Researcher: The target is a cytosolic protein: MKTLYDVQQLLKKFGIYVYVGKRLWDIELMALELDHLHQSHAIDDQVFIKARLVLTREHHLEEEREKEKSGGEKFGGEKFE

The starting antibody Fv, numbered sequentially along each chain, is: VH: QVQLQESGPGLVKPSETLSLTCTVSGFTGGLYSIHWVRQAPGKGLEWLGVIDTLGRALYNTPFTSRLTISVDTSKNQFSLKLSSVTAADTAVYYCARGTYFTADHWGQGTLVTVSS VL: EIVLTQSPDFQSVTPKEKVTITCRASQSVSSVLHWYQQKPDQSPKLLIKHATQLLSGIPSRFSGSGSGTDFTLTINSLEAEDAATYYCQQSLMSPWTFGQGTKLEIK

Predicted structure:
């Protein structure tokens, strides 16, 4: 469990397809659906935590990408872009 | 600028249903989530649940038998209904807009007192 | 559910001093822990997300650190306006849970 694709494939196993048309919103809805699977005991804590952390990272990356598109603010860590 | 306002009766009788509305203004399009959180007088914060603009909800498990959260996207209004209330449900009720990761815009809160 | 325990419950502090508030989780929350400030008769205000990320508009005297089960909120030079109750909150797992709060008062 390392990529957004991996989380998408996990959700697909339960018939869950998240697509709203904006990547940031897709990630947020994936997080809600993942929590629903966890509350229903369809996935255990270890699977849930690994997927949740991928979503947390991807959400942060997408937020930073959206800030950069808004102009005004340089992307943090210019040396590491 | 996003603004949230809770509204509803300040006094509810025991065994009745507490009903609140959260109206979101300043941004009316797209996908977002509204969290409901309450705070009993002199106490800490208790998360009740979350709903998105597509109507997908998640509840704090002890409340699933009494709590309903809903949305009317045409009005940007989110509703909370808590049935069979007791004095233990007396609290300030907040709605908060955010993501499924954080809640960064909070309403001012509305006090609901459960009393005969 | 994940229980968050803050320390101390209450602290009376002098302006300009460094203040440290701790939050301990009953199980690892990785870095999915957030800090809120609540002034009297006001709603909570998010200060720090994901343990360390200061929100825009929050004074740089605030900082957060920690990962796993042990987290710290630091105010490096306390201002009078910082008198409030501070809450940690985790959103790794449902339900979202808050610490019991730490009340800071000015001497």

Modeller: All structures and binding outcomes here are predictions from a modelled interface, not measurements.

Researcher: What does heavy L58H+T99N do?

Modeller: Predicted affinity is lower. In CDR-H2, His58 hydrogen-bonds to target Gln39 and trades packing on Asp35 for His36. In CDR-H3, Asn99 loses target His59, perhaps for lack of threonine's methyl group. Either substitution could be responsible.

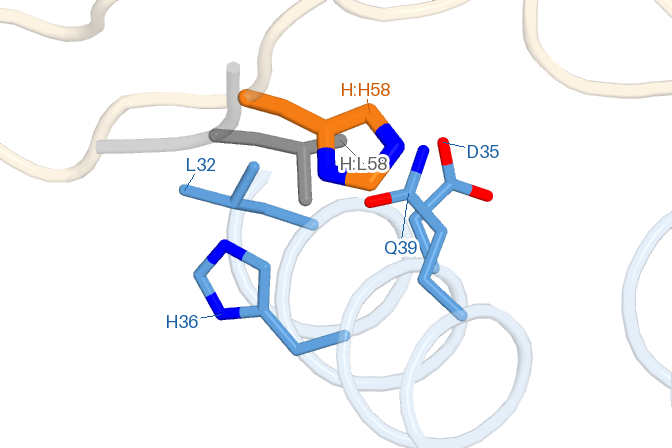
Heavy L58H near target Asp35, His36 and Gln39, with the old side chain gray, the new orange and target residues blue. Here and below, any dashes link polar atoms that lie close in one sampled model; a bond that most other predictions lack is treated as absent in the text.

Researcher: And heavy L58T+Y100F?

Modeller: This mutant has lower predicted affinity. Heavy Thr58 exchanges its packing for a hydrogen bond to target His36. Without the hydroxyl, Phe100 in CDR-H3 cannot keep tyrosine's bond to target Asp35. The backbone bond to target Arg52 also goes, and the antibody shifts.

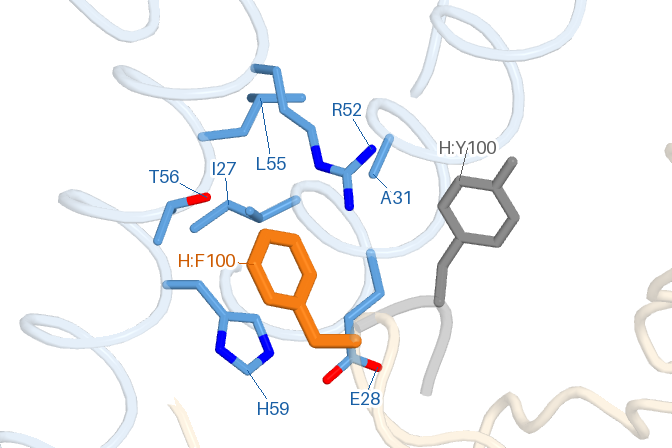
Heavy Y100F with target Glu28, Ala31 and Arg52.

Researcher: What about heavy F101Y?

Modeller: Predicted affinity is essentially unchanged, so the start remains the incumbent. Phe101 in CDR-H3 lies against target Ile27, Glu28, Ala31, Arg52, Leu55, Thr56 and His59. Tyrosine retains only Thr56 and His59, and the contacts don't explain why that is tolerated.

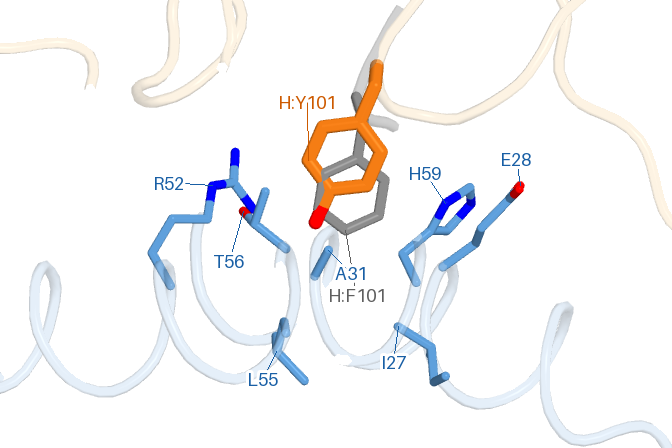
Heavy F101Y among target Ala31, Thr56 and His59.

Researcher: How does heavy L54I + light M93H fare?

Modeller: Predicted affinity is higher, making this the incumbent. Ile54 in CDR-H2 keeps the hydrophobic contact with target Leu29. In CDR-L3, methionine rested against target His38, Phe48 and Ile49, whereas histidine only grazes the latter two. New packing elsewhere, heavy Leu58 on target His36 and light His50 on target His60, may compensate.

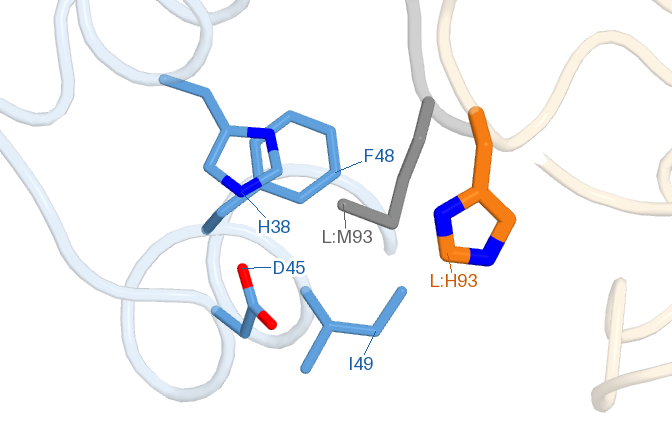
Light M93H beside target His38, Phe48 and Ile49.

Researcher: What comes of heavy T28R+G29N+G30Q?

Modeller: Much lower predicted affinity. In CDR-H1, position 28 still has no stable partner, while Asn29 brushes target Trp25 and Gln30 packs against it. Those contacts don't account for the drop; the loop may need the backbone freedom of its glycines.

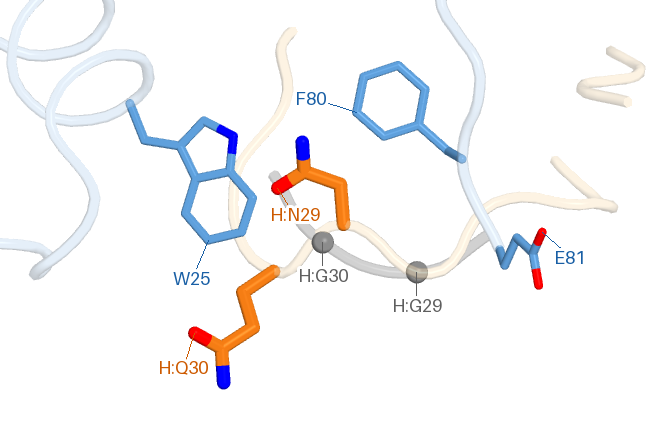
Heavy G29N+G30Q near target Trp25.

Researcher: And heavy L31F?

Modeller: Predicted affinity is higher, and the substitution is kept. This CDR-H1 residue stays on target Trp25 and exchanges Leu29 for Val20, in a target loop. The broader aromatic ring plausibly fits the tryptophan and valine better.

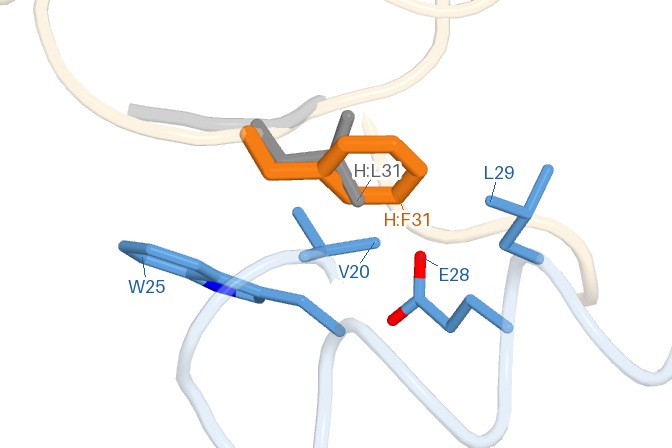
Heavy L31F with target Val20, Trp25 and Leu29.

Researcher: What happens with light S31D+V32F?

Modeller: Predicted affinity is lower. In CDR-L1, position 31 remains without a steady partner, and Phe32 meets target Thr56 as valine did. However, light framework Lys49 loses its salt bridge to target Glu63, and heavy Tyr100 leaves target Glu28, so the cost may be indirect.

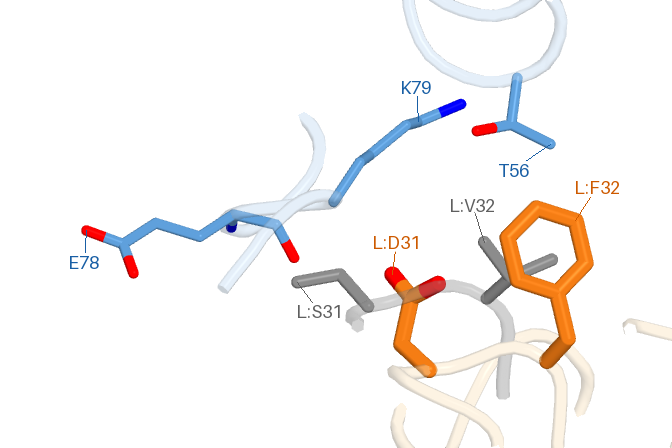
Light S31D+V32F with target Thr56.

Researcher: How about heavy L58F + light S94L?

Modeller: There is no real change in predicted affinity, and the incumbent stays. Heavy Phe58 adds target Leu32 and Gln39 to leucine's contacts, while Leu94 in CDR-L3 adds a backbone hydrogen bond to target Asp35. CDR-H3 loses contacts, possibly cancelling these gains.

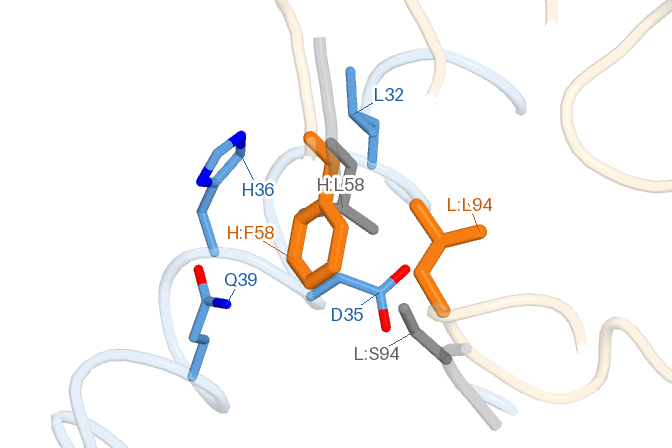
Heavy L58F + light S94L near target Leu32, Asp35, His36 and Gln39.

Researcher: And light H50T+Q53Y+L92K?

Modeller: Predicted affinity is far lower. In CDR-L2, Thr50 scarcely reaches target His60, where histidine packed, and Tyr53 forfeits the hydrogen bond to target Glu64. In CDR-L3, Lys92 loses target Ile49 and brings a positive charge near Arg52, which may be unfavorable.

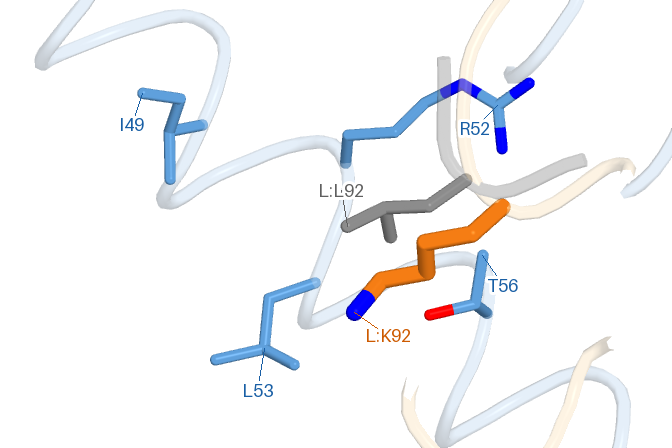
Light L92K beside target Ile49, Arg52 and Leu53.

Researcher: What does light V32L+H93L+S94Y give?

Modeller: Much lower predicted affinity, despite added local contacts. Light Leu32 gains target Leu53, light Leu93 settles against target Phe48 and Ile49, and light Tyr94 hydrogen-bonds to target Asp35. Meanwhile heavy Ile54 and Arg56 lose target Leu29, suggesting that the light chain's gains come at CDR-H2's expense.

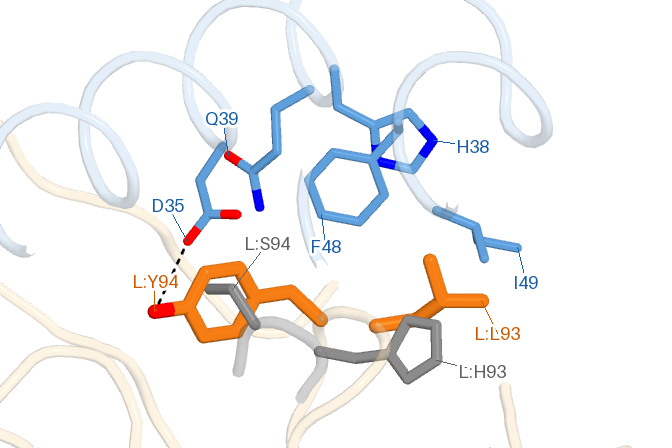
Light H93L+S94Y with target Asp35, Phe48 and Ile49.

Researcher: And heavy D52N + light S91N+S94L?

Modeller: This mutant has higher predicted affinity and becomes the incumbent. In CDR-L3, Asn91 makes a backbone hydrogen bond to target Arg52, which serine only skimmed, and position 94 moves from target Asp35 to Gln39. Asn52 in CDR-H2 still just grazes target Leu29 and Leu32, though removing a negative charge may suit that acidic helix. No substitution can be credited alone.

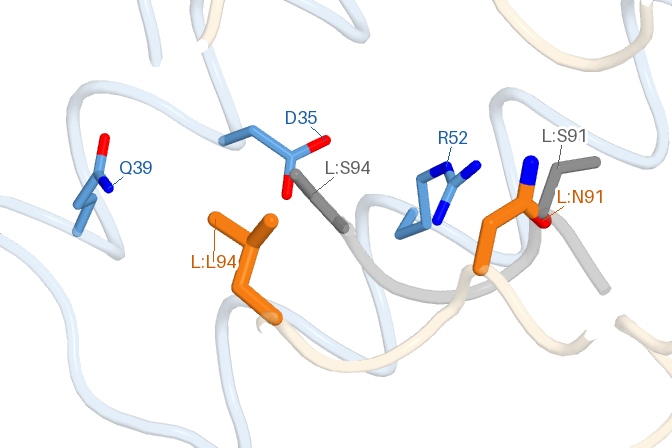
Light S91N+S94L near target Asp35, Gln39 and Arg52.

Researcher: What about heavy S33R+N52Y+F101M?

Modeller: Predicted affinity is much lower. Arg33 in CDR-H1 forms a salt bridge with target Glu28, and heavy Tyr52 hydrogen-bonds to it. But heavy Met101 packs only against target Thr56, giving up Ala31, Arg52 and His59. Losing the ring may outweigh the polar gains.

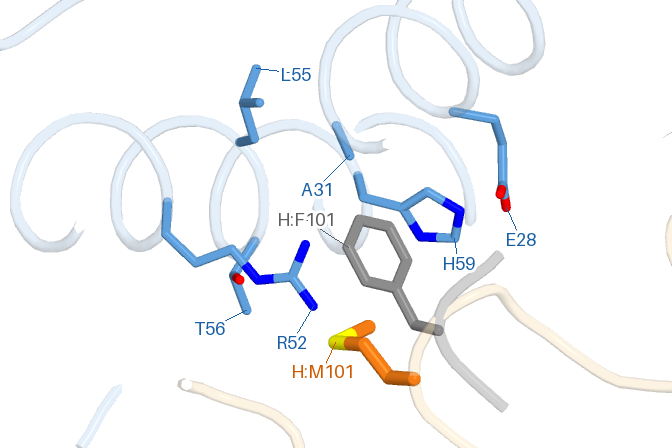
Heavy F101M among target Ala31, Arg52, Thr56 and His59.

Researcher: How does heavy F101H + light V32Y+N91D compare?

Modeller: Its predicted affinity is far lower. Heavy His101 holds no lasting contact, heavy Thr99 loses target Glu28 and His59, and the antibody repositions. Light Tyr32 reaches target Thr56, and light Asp91 keeps the backbone bond to target Arg52, so disruption of CDR-H3 seems the likelier cause.

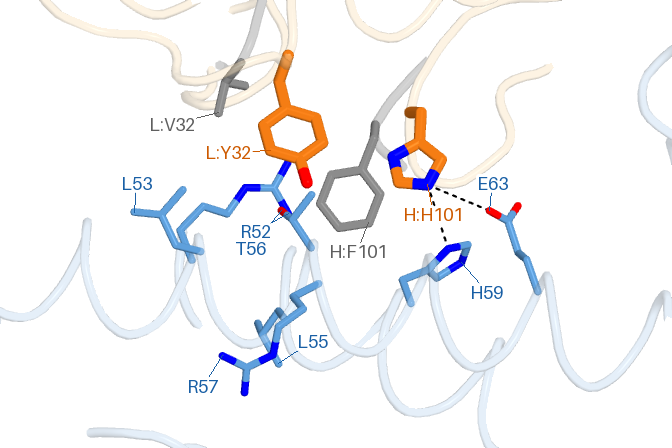
Heavy F101H + light V32Y with target Arg52, Thr56 and His59.

Researcher: And heavy F31K+N52V+F101H?

Modeller: Again, predicted affinity is much lower. Heavy Lys31 retains target Trp25 but loses Val20 and Glu28, while heavy Val52 packs against target Leu29 and Leu32. Heavy His101 hydrogen-bonds to target Arg52 but leaves Ala31 and His59. Replacing both phenylalanines with polar residues probably sacrifices hydrophobic burial.

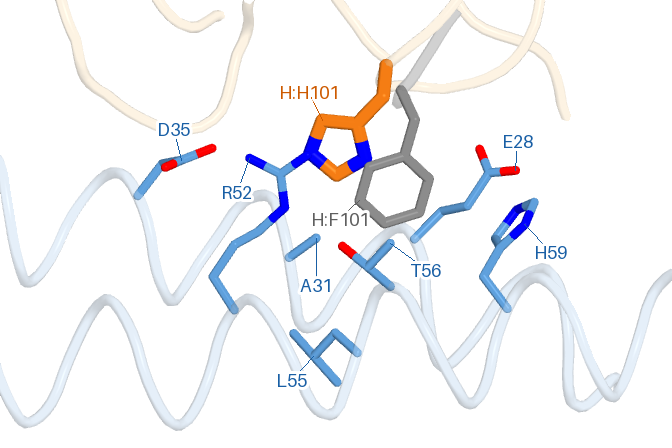
Heavy F101H near target Ala31, Arg52 and His59.

Researcher: What does heavy L58R do?

Modeller: It lowers predicted affinity. Arginine hydrogen-bonds to target His36 and Gln39 and trades packing on Asp35 for Leu32, but heavy Ala57 loses its backbone bond to target His36. The new bonds may not repay confining a long, charged side chain.

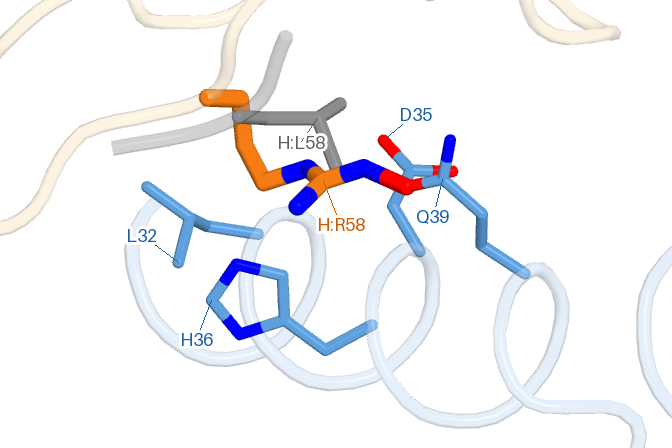
Heavy L58R beside target Leu32, Asp35, His36 and Gln39.

Researcher: Which design is best overall?

Modeller: The incumbent carrying heavy L31F+D52N+L54I and light S91N+M93H+S94L, with far higher predicted affinity than the start: VH: QVQLQESGPGLVKPSETLSLTCTVSGFTGGFYSIHWVRQAPGKGLEWLGVINTIGRALYNTPFTSRLTISVDTSKNQFSLKLSSVTAADTAVYYCARGTYFTADHWGQGTLVTVSS VL: EIVLTQSPDFQSVTPKEKVTITCRASQSVSSVLHWYQQKPDQSPKLLIKHATQLLSGIPSRFSGSGSGTDFTLTINSLEAEDAATYYCQQNLHLPWTFGQGTKLEIK

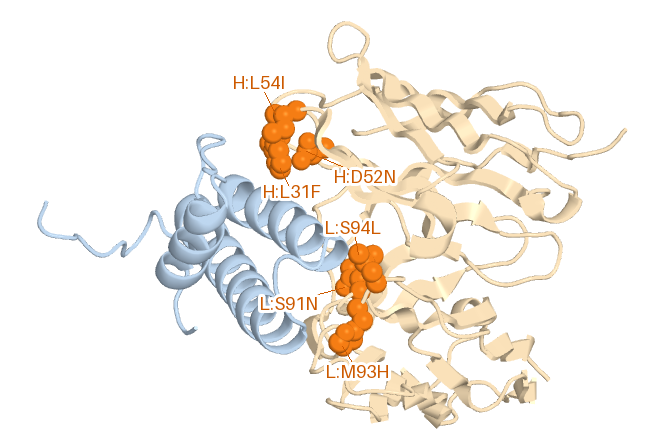
The final complex, with the target pale blue, the binder pale orange and side chains differing from the start as orange spheres.

Researcher: What does this target want from a binder?

Modeller: The predictions favor aromatic anchors: heavy Phe31 on target Val20 and Trp25, heavy Tyr100 bonded to target Asp35, and heavy Phe101 against target Ala31, Arg52 and His59, where tyrosine is tolerated.

Around these, they favor aliphatic side chains at heavy 54 and 58 and light 92 and 94, along the target's helices. Polar support comes from light Asn91's backbone bond to target Arg52, and salt bridges from heavy Arg56 to target Glu33 and light Lys49 to target Glu63.

They disfavor arginine at heavy 58 and, judging only from combined substitutions, histidine or methionine at heavy 101, lysine at heavy 31 or light 92, and replacing the CDR-H1 glycines. Extra local contacts often fail to raise predicted affinity when others are lost.